# Fitting a minibinder to an SRPBCC family protein

How can a small helical protein hold a surface where greasy side chains lie among acids, amides and backbone groups? It must cover the nonpolar atoms without leaving polar ones short of partners. That is the problem posed by this site on an SRPBCC family protein from a Gammaproteobacteria bacterium.

Target: MAKASVVNEFEVDPNLLWGKVKQFNNMHEHLPSMITSCELQGTGQGAKRICGTENGPILETLQLLDDANMTLEYSIDNEDAPMPVSNYLGTVSVKKLADQQAEFTWSAVFEPKGMPEAEVVAMLEGAFNALQASLVESV

Starting binder, 81 residues: SILEILEKALESSKDYSPEMRELIERLKRAAEEVIENGGLGENGEERIKELEERLRENKDYNIFTKGLIKDIIRLIKRKSQ

All structures and outcomes here are computed predictions, not measurements.

Initially, binder helix 1 runs along the target's helix from Ala122 to Glu137 and the strand around Asn8. Binder helix 4 spans that target helix and the loop from Leu31 to Met34. Each variant is built on, and compared with, the incumbent, the best design so far.

## p.Asn62Lys, p.Asp71Glu and p.Leu75Tyr

This variant is a large predicted regression from the incumbent. Binder Asp71 originally hydrogen-bonds to the backbone of target Ser33 and Met34, Leu75 rests on target Ser134, and Asn62 grazes target Met115. Longer side chains may disturb that fit, but no reliable pose emerges to show how.

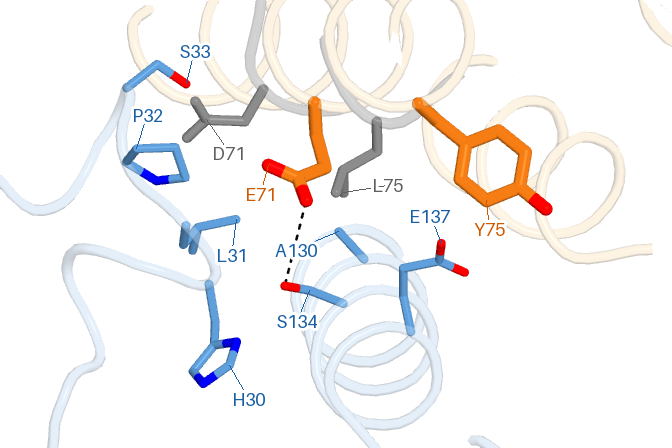
p.Asp71Glu and p.Leu75Tyr with target Pro32, Ser33 and Ser134, showing old side chains in gray, new ones in orange and target residues in blue. In every panel, a dashed line is a polar contact in that particular model; the description keeps to bonds found in a majority of the models.

## p.Ile2Tyr and p.Asp15Glu

For this variant, predicted affinity falls sharply. Binder Tyr2 keeps isoleucine's contact with target Glu137 and adds Ala133, while position 15 stays clear of the target. These contacts do not explain the loss.

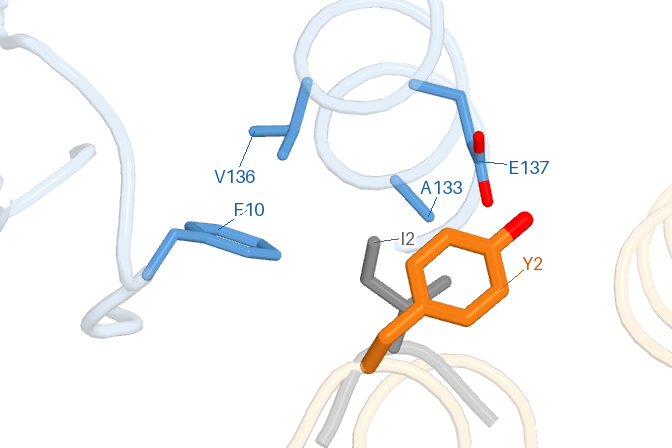
p.Ile2Tyr with target Ala133, Val136 and Glu137.

## p.Ile5Arg, p.Lys8Arg and p.Glu19Ser

With these mutations, modelled association is strongly disfavored. Binder Ile5 lies against target Asn8, Phe10 and Asn129, Lys8 hydrogen-bonds to that same Asn8, and Glu19 makes no lasting contact. A long, charged arginine may fit poorly at position 5, though the variant's placement is too uncertain to tell.

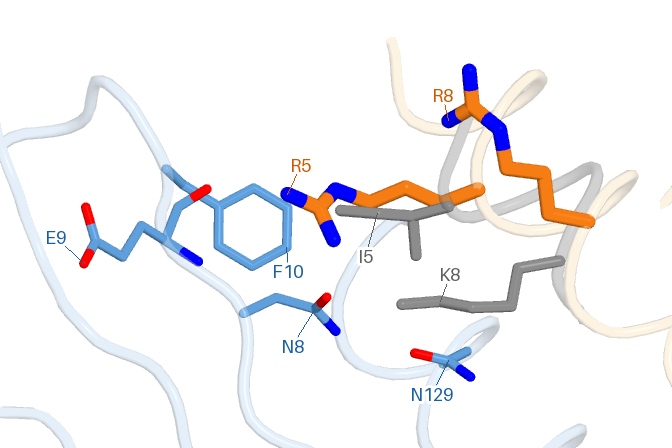
p.Ile5Arg and p.Lys8Arg, laid onto the earlier design's pose, with target Asn8, Phe10 and Asn129.

## p.Ile5Thr, p.Ser13Leu and p.Gly67Leu

Introducing these mutations raises predicted affinity, and all three carry forward. Binder Gly67 only brushes target Ser33 and Met34, whereas leucine settles against both, plausibly filling empty space. Leucine also generally favors a helix more than glycine does.

Binder Thr5 keeps target Phe10 and Asn129, trading Asn8 for Ala133, and Leu13 just reaches target Ala122 and Met123. Elsewhere, binder Ile2 gains target Val136 and Tyr16 gains Met115. No single mutation can claim the improvement.

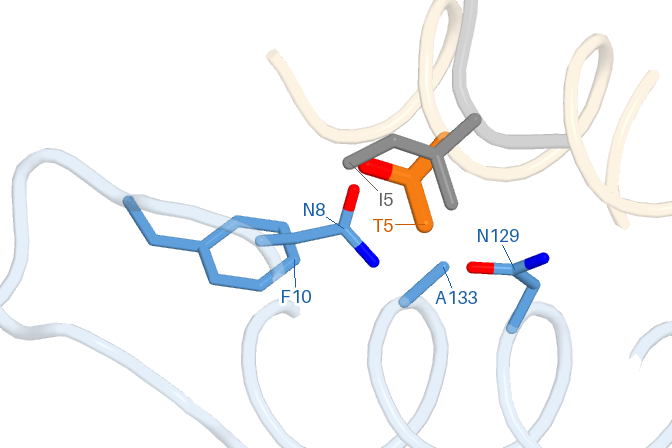
p.Ile5Thr with target Asn8, Phe10, Asn129 and Ala133.

## p.Ile2Tyr and p.Ile63His

When these enter the incumbent, predicted binding is essentially unchanged, so neither is kept. Binder Tyr2 gives up target Val136 but hydrogen-bonds to Glu137, and His63 forms a hydrogen bond to target Glu54. Polar gains may offset lost packing. Tyrosine is thus tolerable at position 2 in this setting.

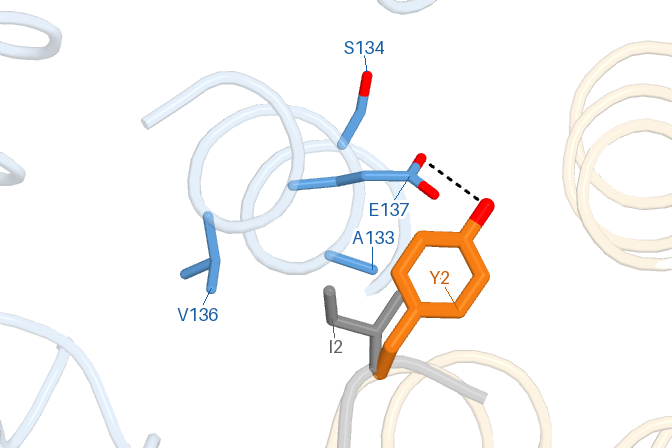
p.Ile2Tyr with target Ala133, Val136 and Glu137.

## p.Ala9Gln, p.Ile63Gln and p.Arg74His

This variant is predicted to be strongly affinity-lowering. Binder Gln9 adds a hydrogen bond to the backbone of target Gly126, yet Thr5, Ser12 and Tyr16 on the same binder helix all lose contacts. Glutamine may prop apart helices that alanine lets approach closely. Binder His74 also lacks arginine's hydrogen bond to target Ser33, while position 63 remains marginal.

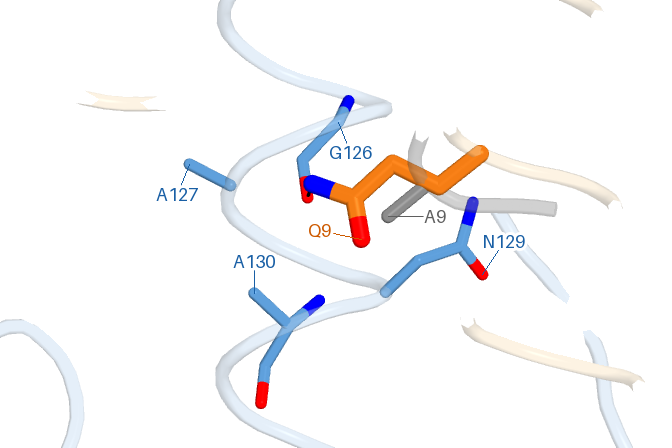
p.Ala9Gln with target Gly126, Asn129 and Ala130.

## p.Lys28Ile and p.Arg56Glu

This pair is a predicted improvement, and both join the incumbent. Neither position, in binder helices 2 and 3, steadily touches the target before or after. Binder Tyr16 gains target Ala122 and Arg74 bonds to the backbone of target His30, while Asn62 and Leu68 lose methionine contacts.

The cause is unclear. Making the binder less positive would hardly be an obvious gain beside a site bearing several glutamates, so an indirect effect on the fold is possible.

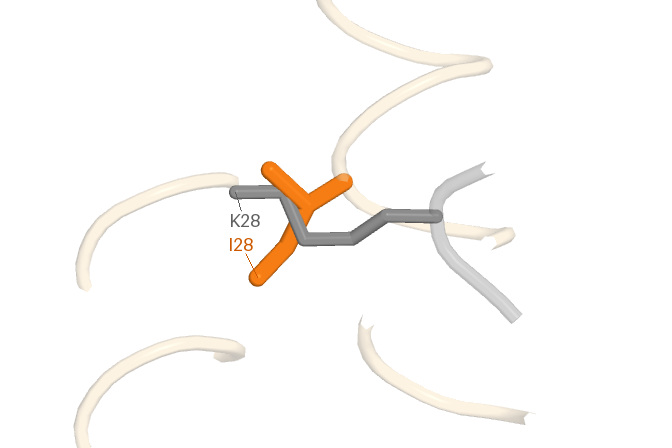
p.Lys28Ile, with no target residue near enough to draw.

## p.Ile2Val and p.Asp71Thr

Here, expected affinity drops steeply. Binder Thr71 retains a hydrogen bond to the backbone of target Ser33, but loses aspartate's bonds to that serine's side chain and the Met34 backbone. A hydroxyl probably cannot replace a carboxylate that accepts from several donors at once. Binder Val2 also falls short of target Glu137.

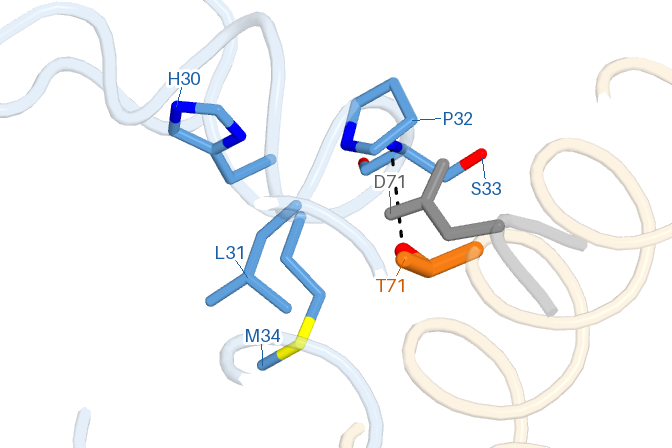
p.Asp71Thr with target Leu31, Pro32, Ser33 and Met34.

## p.Ser1Thr, p.Ile2Gly and p.Leu6Val

For this binder, computed association is disfavored relative to the incumbent. Gly2 surrenders isoleucine's packing against target Ala133, Val136 and Glu137, and Val6 scarcely reaches Ala133. Binder position 1 stays peripheral. Shrinking these side chains likely leaves the target's nonpolar patch poorly covered.

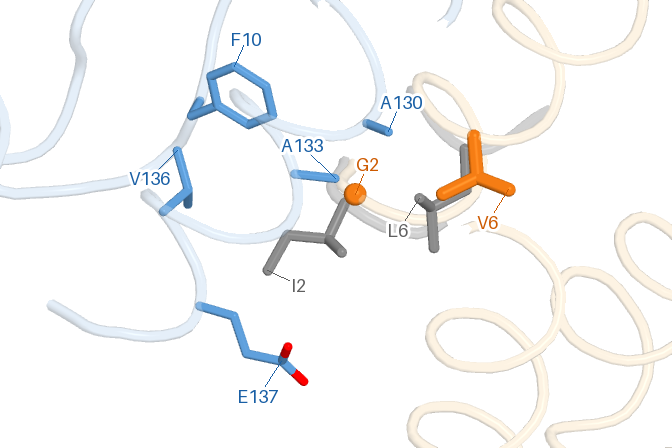
p.Ile2Gly and p.Leu6Val with target Phe10, Ala133, Val136 and Glu137.

## p.Ile35Lys and p.Asn62Ser

Introducing these keeps predicted affinity about level, and the incumbent stands. Binder position 35 remains off the interface, and Ser62, like asparagine, merely skims target Met115, now also brushing Glu119. New hydrogen bonds from binder Ser12 to the target backbone bring no net benefit.

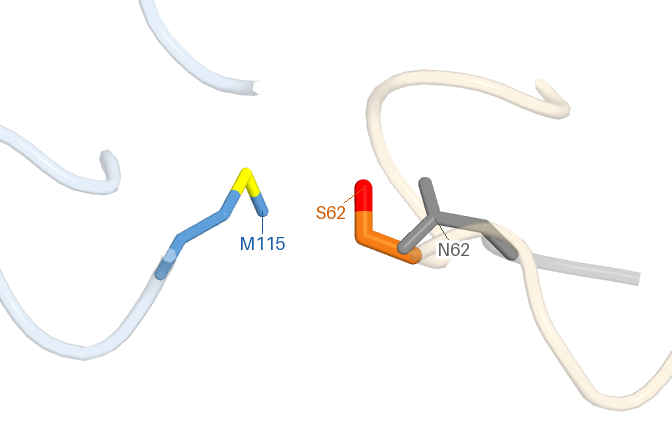
p.Asn62Ser with target Met115.

## p.Ile2Asn and p.Leu68His

When these are introduced, modelled binding is greatly weakened. Binder Leu68 nestles against target Gly126 and Ala127, while histidine shifts to Met123 and Ala127. A rigid, polar ring may suit this surface poorly, and nearby binder Asp71 loses its bond to target Met34. Binder Asn2 also holds its target neighbors only loosely, so either mutation could be responsible.

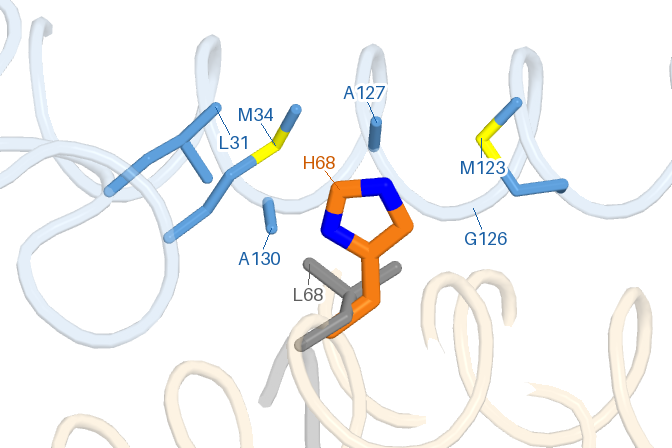
p.Leu68His with target Met34, Met123, Gly126 and Ala127.

## p.Ser1Ile, p.Lys8Ser and p.Tyr16Met

This variant is modelled as strongly affinity-lowering. Binder Ser8 appears too short to maintain lysine's hydrogen bonds with target Asn8 and the Val7 backbone. Binder Met16 keeps target Glu119 and Ala122 but loses Met115. Binder Ile1 gains packing against target Phe10, apparently too little to compensate.

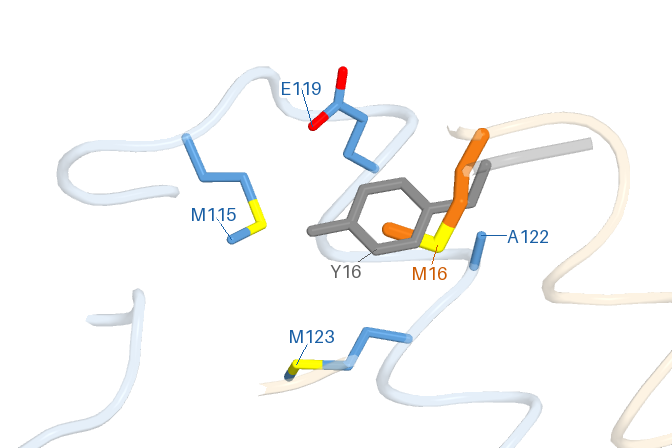
p.Tyr16Met with target Met115, Glu119 and Ala122.

## p.Ile2Lys and p.Arg74Ile

This pair is a predicted regression. Binder Lys2 lies against target Val136 and Glu137 without forming a salt bridge, and leaves Ala133. Binder Arg78 meanwhile loses its own salt bridge to Glu137, so adding a positive charge here gains no ion pair. Binder Ile74 still touches target Pro32, but cannot hydrogen-bond to His30 as arginine does.

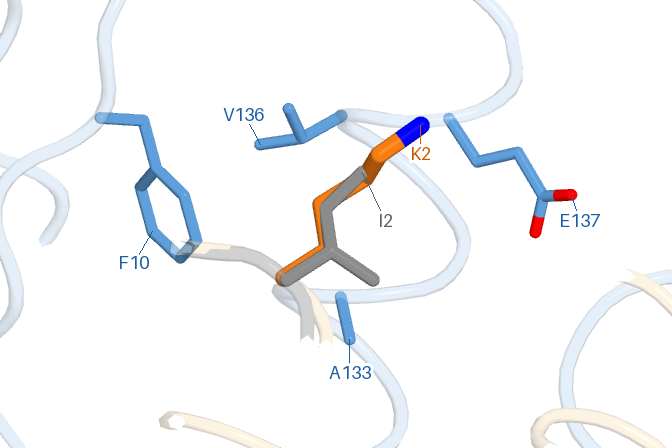
p.Ile2Lys with target Ala133, Val136 and Glu137.

## p.Ser12Glu, p.Leu67Gly and p.Asp71Glu

For this variant, computed affinity falls a long way, with three plausible causes. Binder Glu12 brings a negative charge close to target Glu125. Gly67 gives up leucine's packing on target Ser33 and Met34. Glu71 preserves aspartate's charge but, being longer, keeps only the hydrogen bond to the target's Ser33 backbone.

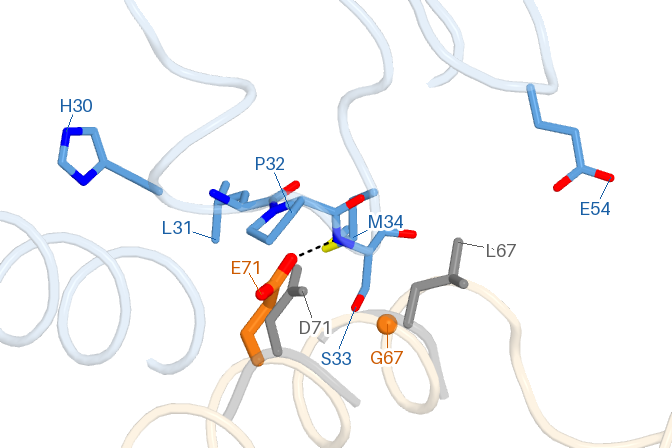
p.Asp71Glu and p.Leu67Gly with target Pro32, Ser33 and Met34.

## p.Tyr16Ser and p.Arg74Glu

With these mutations, predicted association is on par with the incumbent, which stays. Binder Ser16 exchanges target Met115 and Glu119 for Met123 while keeping Ala122, and Glu74 loses steady contact altogether.

Neither Tyr16 nor Arg74 therefore seems essential. This suggests that earlier losses involving these positions may owe more to the accompanying mutations.

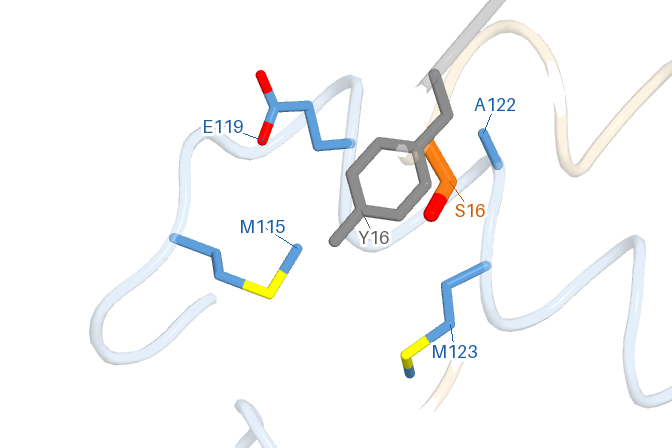
p.Tyr16Ser with target Met115, Glu119, Ala122 and Met123.

## p.Ile2Met, p.Ser12Asn and p.Leu67Val

Introducing these lowers predicted affinity. Binder Met2 loses target Val136, Asn12 moves against target Glu125, and Val67 retains leucine's partners, target Ser33 and Met34. Binder Lys8 also loses its bond to the target's Val7 backbone. Looser anchoring of helix 1 and valine's weaker helical preference could both contribute.

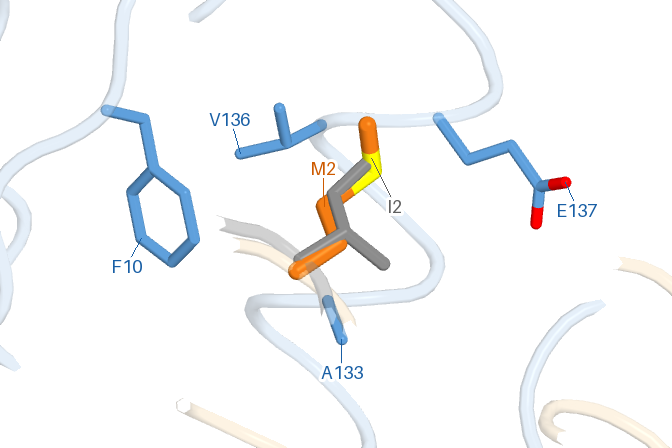
p.Ile2Met with target Ala133, Val136 and Glu137.

## What this target wants from a binder

The best design carries p.Ile5Thr, p.Ser13Leu, p.Lys28Ile, p.Arg56Glu and p.Gly67Leu. It is predicted to bind far better than the start, with a confidently modelled interface.

Final binder: SILETLEKALESLKDYSPEMRELIERLIRAAEEVIENGGLGENGEERIKELEERLEENKDYNIFTKLLIKDIIRLIKRKSQ

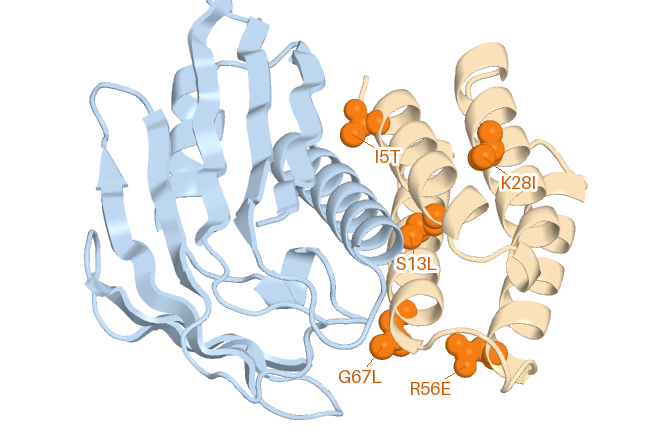
The final complex, with the target in pale blue, the binder in pale orange and side chains that differ from the start as orange spheres.

Because mutations come in groups, preferences at single positions remain inferences. On binder helix 4, the predictions favor a short carboxylate at position 71 for the target's Ser33 and Met34, with Leu67 covering the same loop. Nonpolar Phe64, Leu68 and Leu75 meet target Met123, Ala127 and Ser134 respectively, and Arg78 pairs with target Glu137.

On binder helix 1, they favor substantial nonpolar side chains at positions 2 and 6 over target Ala133, compact threonine at 5 beside target Phe10, a long hydrogen-bond donor at 8 for the target strand, and small alanine at 9 opposite target Gly126. Binder positions 16, 62 and 74 appear more forgiving.

The predictions argue against lengthening or neutralizing binder Asp71, crowding positions 5 and 9, stripping bulk from 2, 6 or 67, putting a polar ring at 68, or placing an acid beside target Glu125.